The target is YukD from Streptococcus, possibly a single domain of the protein.

Target sequence: MEEEYLNATIRYKDKEIDIRFSKLLSLQKVKMLICLNNLDKALSIIPSNWHLEIQGKLLRIEQHRALKEYPLGDGDVLEVIINE

Starting nanobody, numbered sequentially rather than by an antibody scheme: QVQLVESGGGLVQAGGSLRLSCAASGSVSSISVMGWYRQAPGKQRELVAVIIDPDNTRYADSVEGRSTISSDNAKNTVYLQLSSLKPEDTAVYYCNAETLQVRSSGNPFQYWGQGTQVTVSS

Predicted complex (target, then binder):
Amino acid sequence: MEEEYLNATIRYKDKEIDIRFSKLLSLQKVKMLICLNNLDKALSIIPSNWHLEIQGKLLRIEQHRALKEYPLGDGDVLEVIINE
Amino acid sequence: QVQLVESGGGLVQAGGSLRLSCAASGSVSSISVMGWYRQAPGKQRELVAVIIDPDNTRYADSVEGRSTISSDNAKNTVYLQLSSLKPEDTAVYYCNAETLQVRSSGNPFQYWGQGTQVTVSS
């Protein structure tokens, strides 16, 4: 069984990391995995209440829906947006 | 660091049932793509089932209708219920977690348990 993966850039202010993960995940699960792997610290994200949004596209991604349902491709940028 | 420990394997008669458990470290089972794979002697490891959420599960054709993957987030545990077992289900069953990979690092994308043996006698 083949799985679809996304190679995306996570951006916060002037910092970026390039990550790979399954498109079966939602944005909310990607955030939780970022935190589990201490990548929030690597990106200097201090507030705990934040979410991810697609940058540069007129596309609204539901935080709890699988990313495979959206027209995302390798090299897409997900920006960290502070909710506070 | 992700740790996965399988249990519940053993010897079972054809037509029987068995429930495999995968205990995961921390909260990883609720946020990762969790899966069960199996490998029979002399064969390649093959997917059995995948769970993302309780409502989002997928099964290999060979076990569809005879298996159920589920999770208990309070226990950080994923289960594979096998029923109507056949001798061809004999294999080592492995738990798998797919997390994420930082592309500039050598960190694992997937984590595997040590496996649990299931033997189905005729």

All structures and binding effects described here come from computation, not from measurement.

The first trial made the substitution V102H in the binder's CDR3, where Val102 packed against the target's Leu39. The predicted change in binding was an increase. His102 reached target Ile19 as well as Leu39, and binder Asn107 gained a hydrogen bond to target Asn37, although binder Arg103 lost hold of target Asp18. The larger ring may have helped by spanning more surface. This design became the parent for further substitutions.

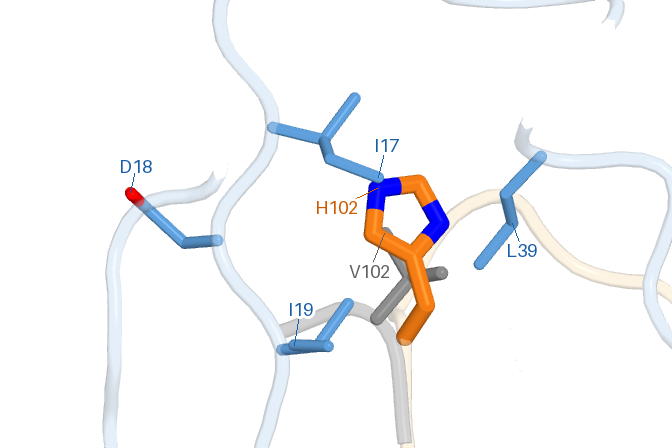
V102H near target Ile19 and Leu39, with the old side chain in gray, the new one in orange and target residues in blue. In every panel, a dashed line is a polar contact in that particular model; the discussion ignores those that don't recur across predictions.

Trial 2 tested I31K in CDR1, where Ile31 lay against the target's Met32 and Leu33. The variant was predicted to underperform the parent by a wide margin. No reliable binding pose emerged, perhaps because a charged side chain suited this hydrophobic patch poorly.

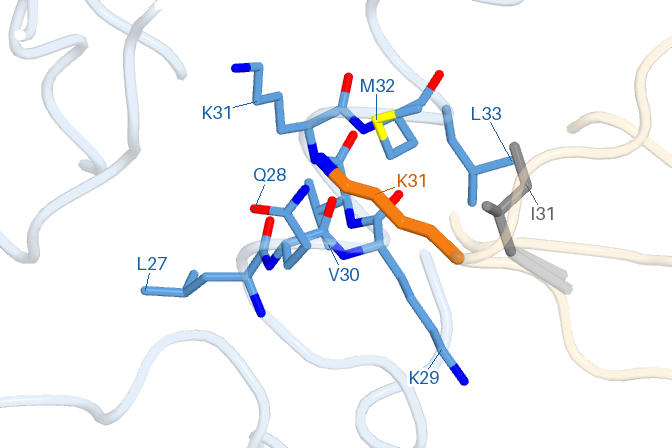
I31K overlaid on the parent's pose, near target Lys29, Met32 and Leu33.

Trial 3 tried L100F in CDR3, where Leu100 nestled among target Ile19, Leu33 and Ile34. In the model, it left the binder no better or worse at binding. Phe100 added target Phe21 and Val30, but the pose shifted. Binder Ser29 met target Leu36 and Asn37, while binder Ile31 and Val33 lost packing, so gains and losses may have cancelled.

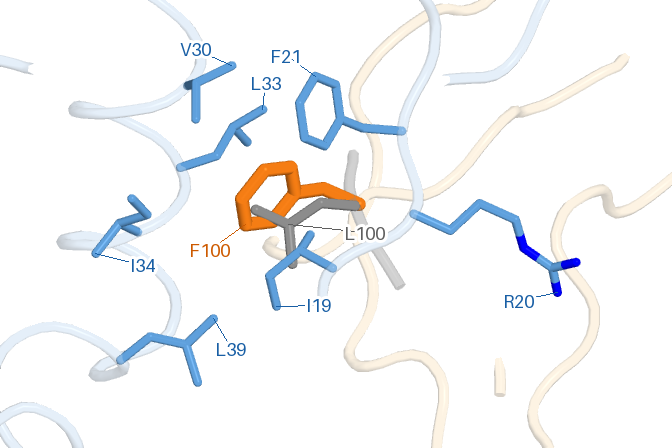
L100F among target Ile19, Phe21, Val30, Leu33 and Ile34.

Trial 4 made I31M, replacing the isoleucine that touched target Met32 and Leu33. The computed verdict was neutral. Met31 kept both contacts and reached target Leu36. Set beside the lysine result, this suggested that staying nonpolar mattered more here than exact shape.

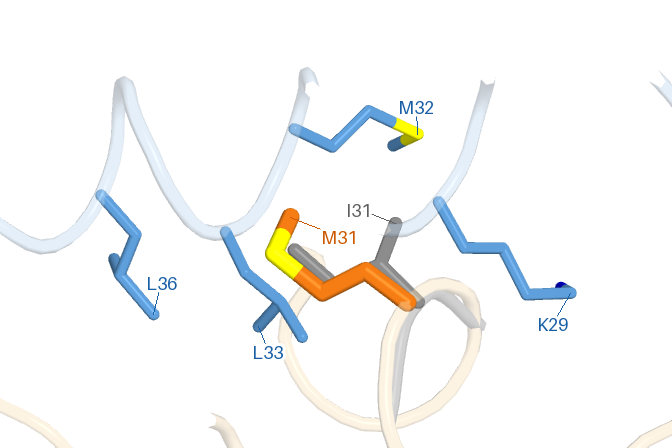
I31M beside target Met32, Leu33 and Leu36.

Trial 5 tested L100I at the leucine contacting target Ile19, Leu33 and Ile34. Its predicted binding was probably indistinguishable from the parent's. Ile100 traded Ile19 for Phe21, and the salt bridge from binder Asp53 to target Lys29 disappeared. The pocket seemed to accept several hydrophobic shapes, and the parent kept leucine.

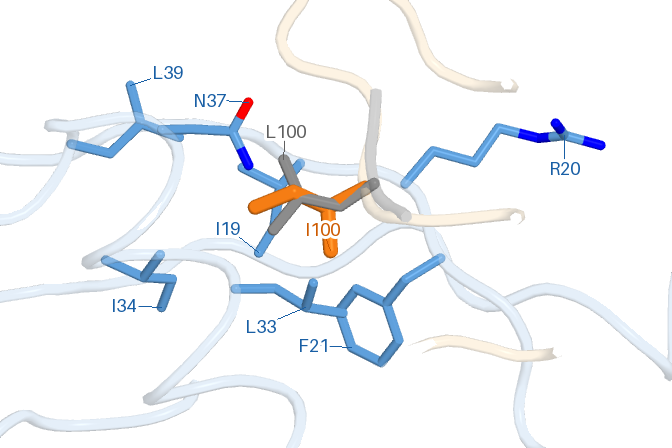
L100I near target Ile19, Phe21, Leu33 and Ile34.

Trial 6 made F109W in CDR3, where Phe109 rested on target Tyr5. With tryptophan introduced, predicted affinity fell sharply. Trp109 lay against target Arg20 instead. Binder Ile31 and Val33 lost hydrophobic contacts, while binder Ser29 and Ser32 picked up others. The bulkier ring may have disturbed how the binder sat.

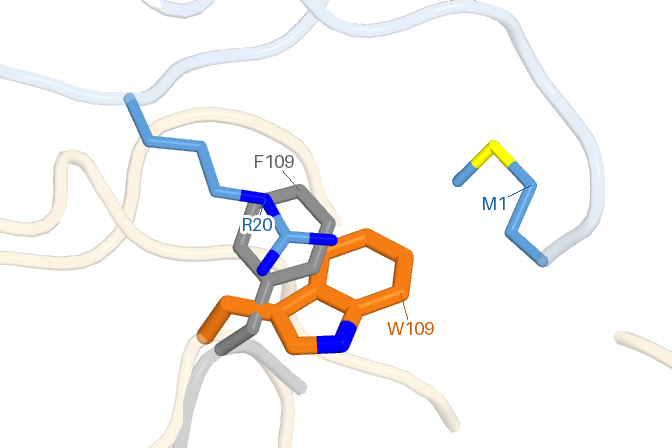
F109W near target Met1 and Arg20, with the parent overlaid on the new pose.

Trial 7 tested V33L in CDR1, where Val33 touched Leu24 and Leu25 in a target loop. Predicted binding increased. Binder Leu33 touched only Leu24, and binder Ile31 and Thr99 lost their packing on the target helix, but binder Ser29 and Ser30 formed hydrogen bonds to target Asn37. The longer side chain may have settled CDR1 into a better position. V33L joined V102H in the parent.

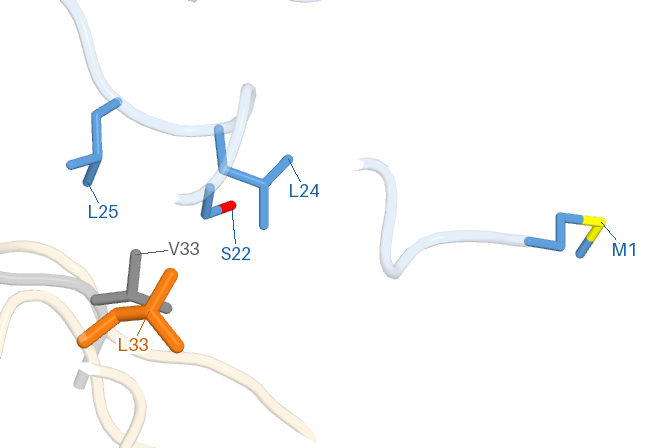
V33L beside target Leu24 and Leu25.

Trial 8 tried I52V in CDR2, where Ile52 contacted target Leu24. The variant matched the parent in predicted binding. Val52 touched target Leu24, Leu25 and Lys29, and binder Asn56 hydrogen-bonded to the Leu24 backbone. These additions brought no evident benefit, and the substitution was set aside.

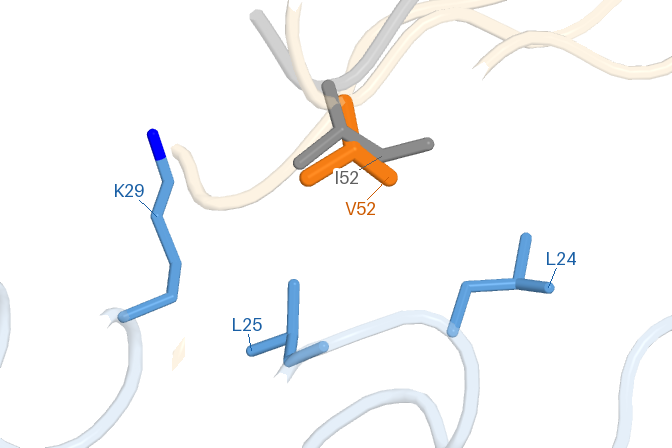
I52V near target Leu24, Leu25 and Lys29.

Trial 9 made V50W in CDR2, where Val50 only grazed target Leu24. In the model, it appeared to leave the binder much worse at binding. Trp50 did pack on Leu24, but binder Arg58 lost that contact, binder Leu100 left target Phe21, and binder Ser30 released target Asn37. The large ring probably crowded out existing interactions.

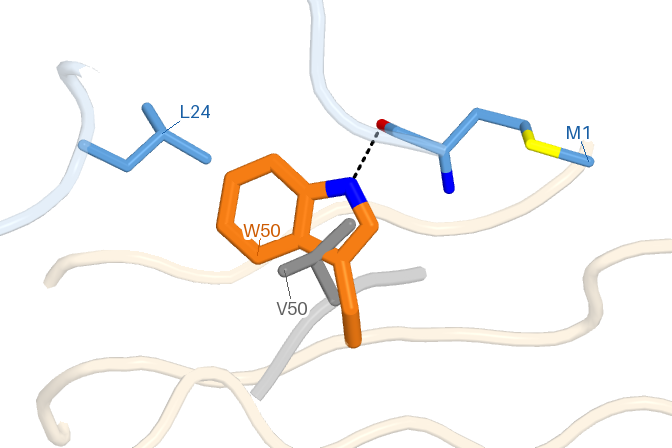
V50W near target Met1 and Leu24.

Trial 10 tested S30G in CDR1, where Ser30 made a backbone hydrogen bond to target Asn37. The computed verdict was a loss. That bond survived and binder Gln110 gained one to target Tyr5, so the contacts did not explain the result. Glycine may have made the loop too flexible.

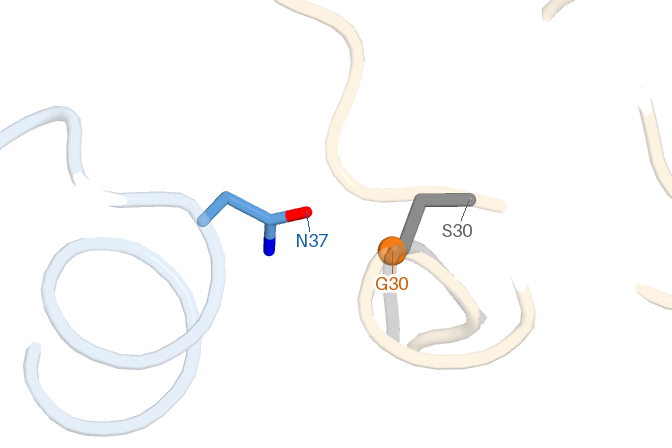
S30G beside target Asn37.

Trial 11 made R58G in CDR2, where Arg58 packed on target Leu24 and sat near the similarly charged target Lys68. Binding was predicted to be far looser than the parent's. The model found no dependable pose. Whatever repulsion was relieved, the arginine side chain apparently supplied something more valuable.

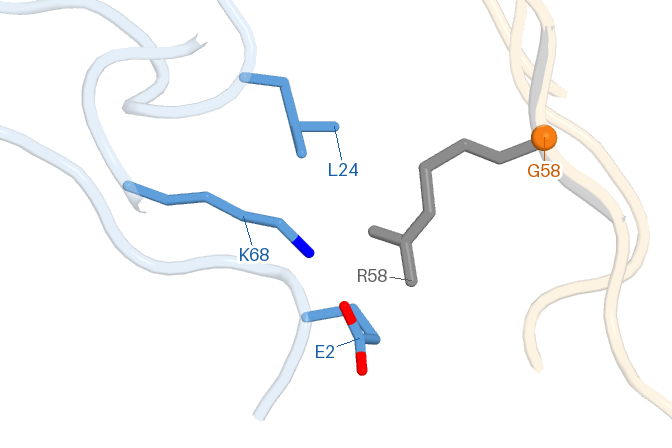
R58G overlaid on the parent's pose, near target Glu2, Leu24 and Lys68.

Trial 12 tested S32K in CDR1, where Ser32 lay against target Leu25. With lysine in place, predicted affinity dropped steeply. The complex could not be modelled with confidence. A long, charged side chain probably fitted badly on this nonpolar surface.

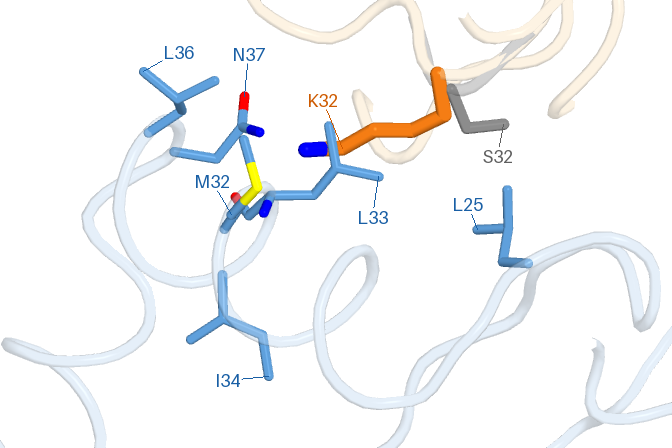
S32K overlaid on the parent's pose, near target Leu25, Met32 and Leu33.

Trial 13 tried Q101F in CDR3, where Gln101 formed a backbone-to-backbone hydrogen bond with Arg20 on a target strand. The predicted change in binding was a large decrease. Phe101 kept the bond and packed on Arg20, but neighbouring Leu100 lost target Phe21 and Val30, and binder Ser30 lost target Asn37. Accommodating the ring may have loosened Leu100 from its pocket.

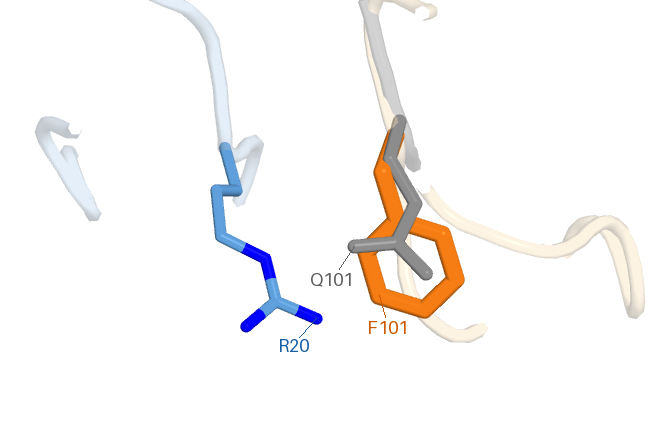
Q101F beside target Arg20.

Trial 14 made Q110E in CDR3, where Gln110 had no lasting contact with the target. The variant's predicted binding was on a par with the parent's. Glu110 found no steady partner either, which probably explained why the added charge mattered little.

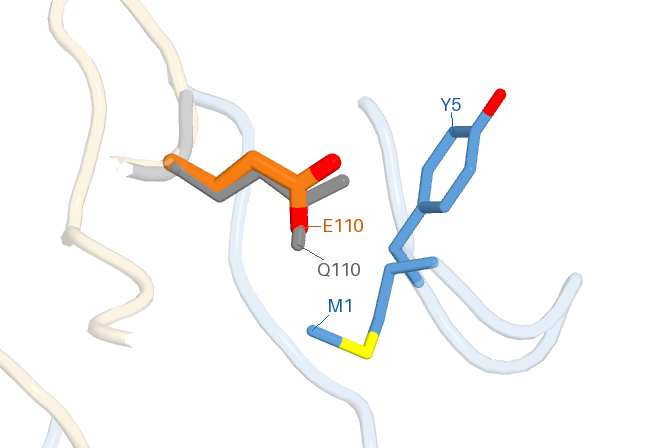
Q110E with target Met1 and Tyr5.

Trial 15 combined L100F+R103Q+F109W in CDR3. Leu100 had touched target Ile19, Phe21, Val30 and Leu33. Arg103 had packed along target Asp18, Ile19 and Arg20, with a backbone bond to Asp18, and Phe109 had covered target Tyr5, Arg20 and Phe21. In the model, the combination left the binder far worse at binding.

Phe100 and Trp109 remained well packed, and Trp109 added a hydrogen bond to Tyr5, but Gln103 kept only its backbone bond. Binder Ser30 lost target Asn37, and binder His102 lost target Ile17. F109W had fared badly alone in an earlier parent and R103Q gave up packing, so either could have contributed.

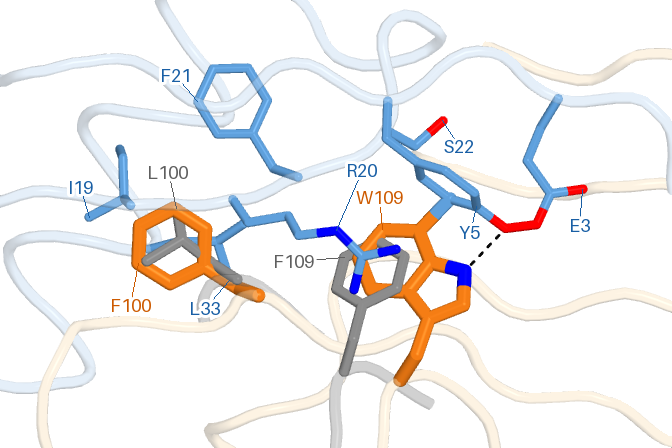
L100F and F109W near target Tyr5, Ile19, Arg20, Phe21 and Leu33.

Trial 16 tested S29K in CDR1, where Ser29 hydrogen-bonded to target Asn37 through both backbone and side chain. The computed verdict was neutral. Binder Lys29 kept the backbone bond and packed on target Leu36, which may have offset the lost side-chain bond.

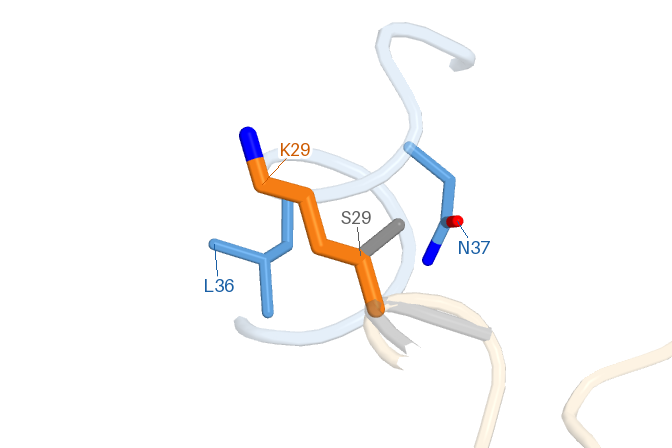
S29K beside target Leu36 and Asn37.

Trial 17 made S32A, changing the serine that rested on target Leu25. The prediction was hard to distinguish from the parent's. Ala32 kept the same contact. Together with S32K, this suggested that the position needed a small residue but not a hydroxyl.

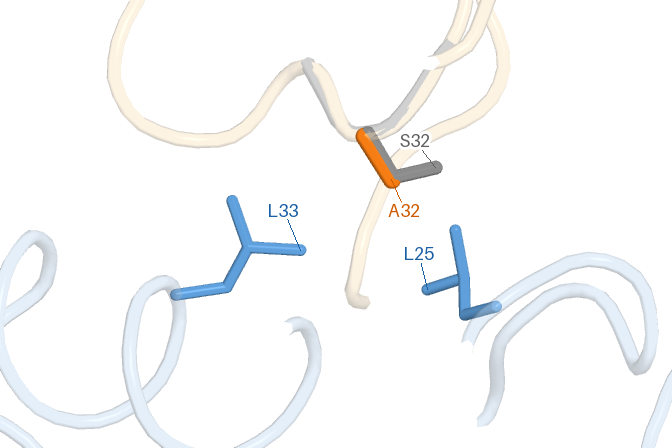
S32A near target Leu25 and Leu33.

Trial 18 combined I52V+H102V+F109Y. In CDR2, Ile52 had contacted target Leu24. In CDR3, His102 had touched target Ile17 and Leu39, and Phe109 had packed on target Tyr5, Arg20 and Phe21. With all three introduced, predicted affinity rose.

Tyr109 preserved the ring's packing and added a hydrogen bond to the backbone of target Ser22. Val52 moved to target Leu25, binder Asn56 bonded to the target Leu24 backbone, and the restored Val102 touched only Leu39. Binder Leu100 lost target Phe21. The tyrosine hydroxyl was a plausible contributor, since I52V alone had been neutral and histidine had earlier beaten valine, but no variant isolated it. All three substitutions entered the parent.

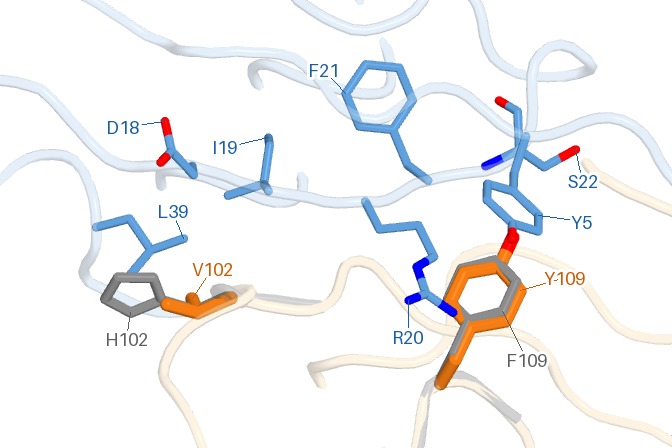
F109Y and H102V near target Tyr5, Arg20, Phe21, Ser22 and Leu39.

Trial 19 tested R58K in CDR2, where Arg58 remained close to the positive charge of target Lys68. Predicted binding decreased greatly. Lys58 only brushed target Met1, Glu2, Glu3 and Leu24. Binder Ser29 lost target Asn37 and binder Leu33 lost target Leu24, although binder Glu98 gained contact with target Tyr5. Since glycine and lysine both fared badly, arginine's reach or flat guanidinium group probably mattered beyond charge alone.

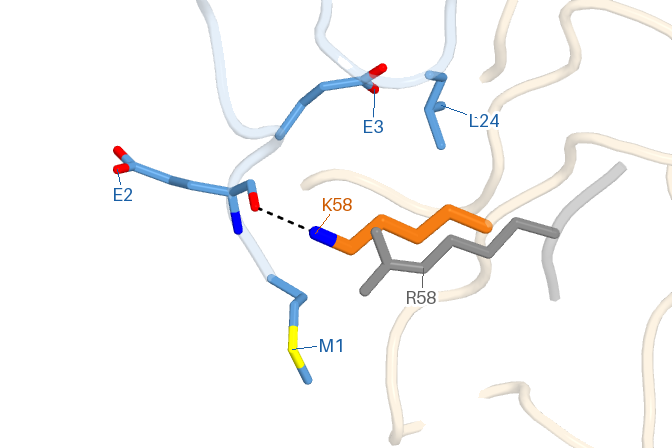
R58K near target Met1, Glu2, Glu3 and Leu24.

The best design overall came from trial 18 and differed from the start by V33L+I52V+F109Y. It was predicted to bind far better than the starting nanobody, with a confidently modelled interface.

Final sequence: QVQLVESGGGLVQAGGSLRLSCAASGSVSSISLMGWYRQAPGKQRELVAVIVDPDNTRYADSVEGRSTISSDNAKNTVYLQLSSLKPEDTAVYYCNAETLQVRSSGNPYQYWGQGTQVTVSS

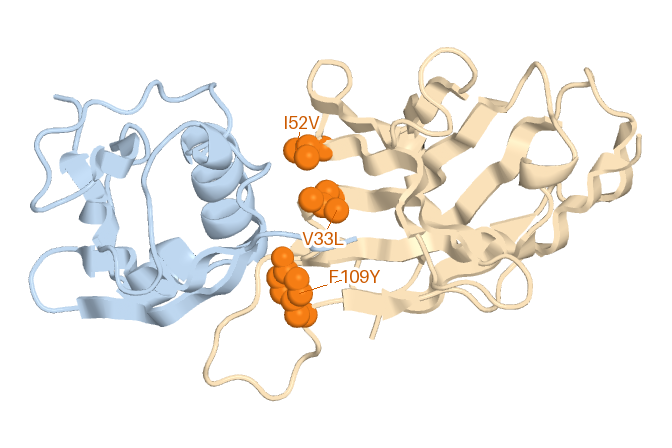
The final complex, with the target in pale blue, the binder in pale orange and side chains that differ from the start as orange spheres.

For this target, the predictions favored a CDR3 running along the strand from Asp18 to Arg20, held by backbone hydrogen bonds from binder Gln101 and Arg103. Position 100 took a hydrophobic residue against target Ile19, Val30 and Leu33, with leucine, isoleucine and phenylalanine comparable. Valine or histidine at 102 covered target Leu39. Position 109 suited phenylalanine or tyrosine against target Tyr5, Arg20 and Phe21, with tyrosine also bonding to Ser22.

Around target Leu24 and Leu25, the predictions favored leucine at binder position 33, serine or alanine at 32, and valine or isoleucine at 52. The best design also kept Arg58, the salt bridge from binder Asp53 to target Lys29, and hydrogen bonds from binder Ser29 to target Asn37. They disfavored lysine at 31 or 32, glycine at 30, either glycine or lysine at 58, tryptophan at 50 or 109, and phenylalanine at 101. Extra bulk often made a local contact at the expense of others, so the modelled gains came from modest changes.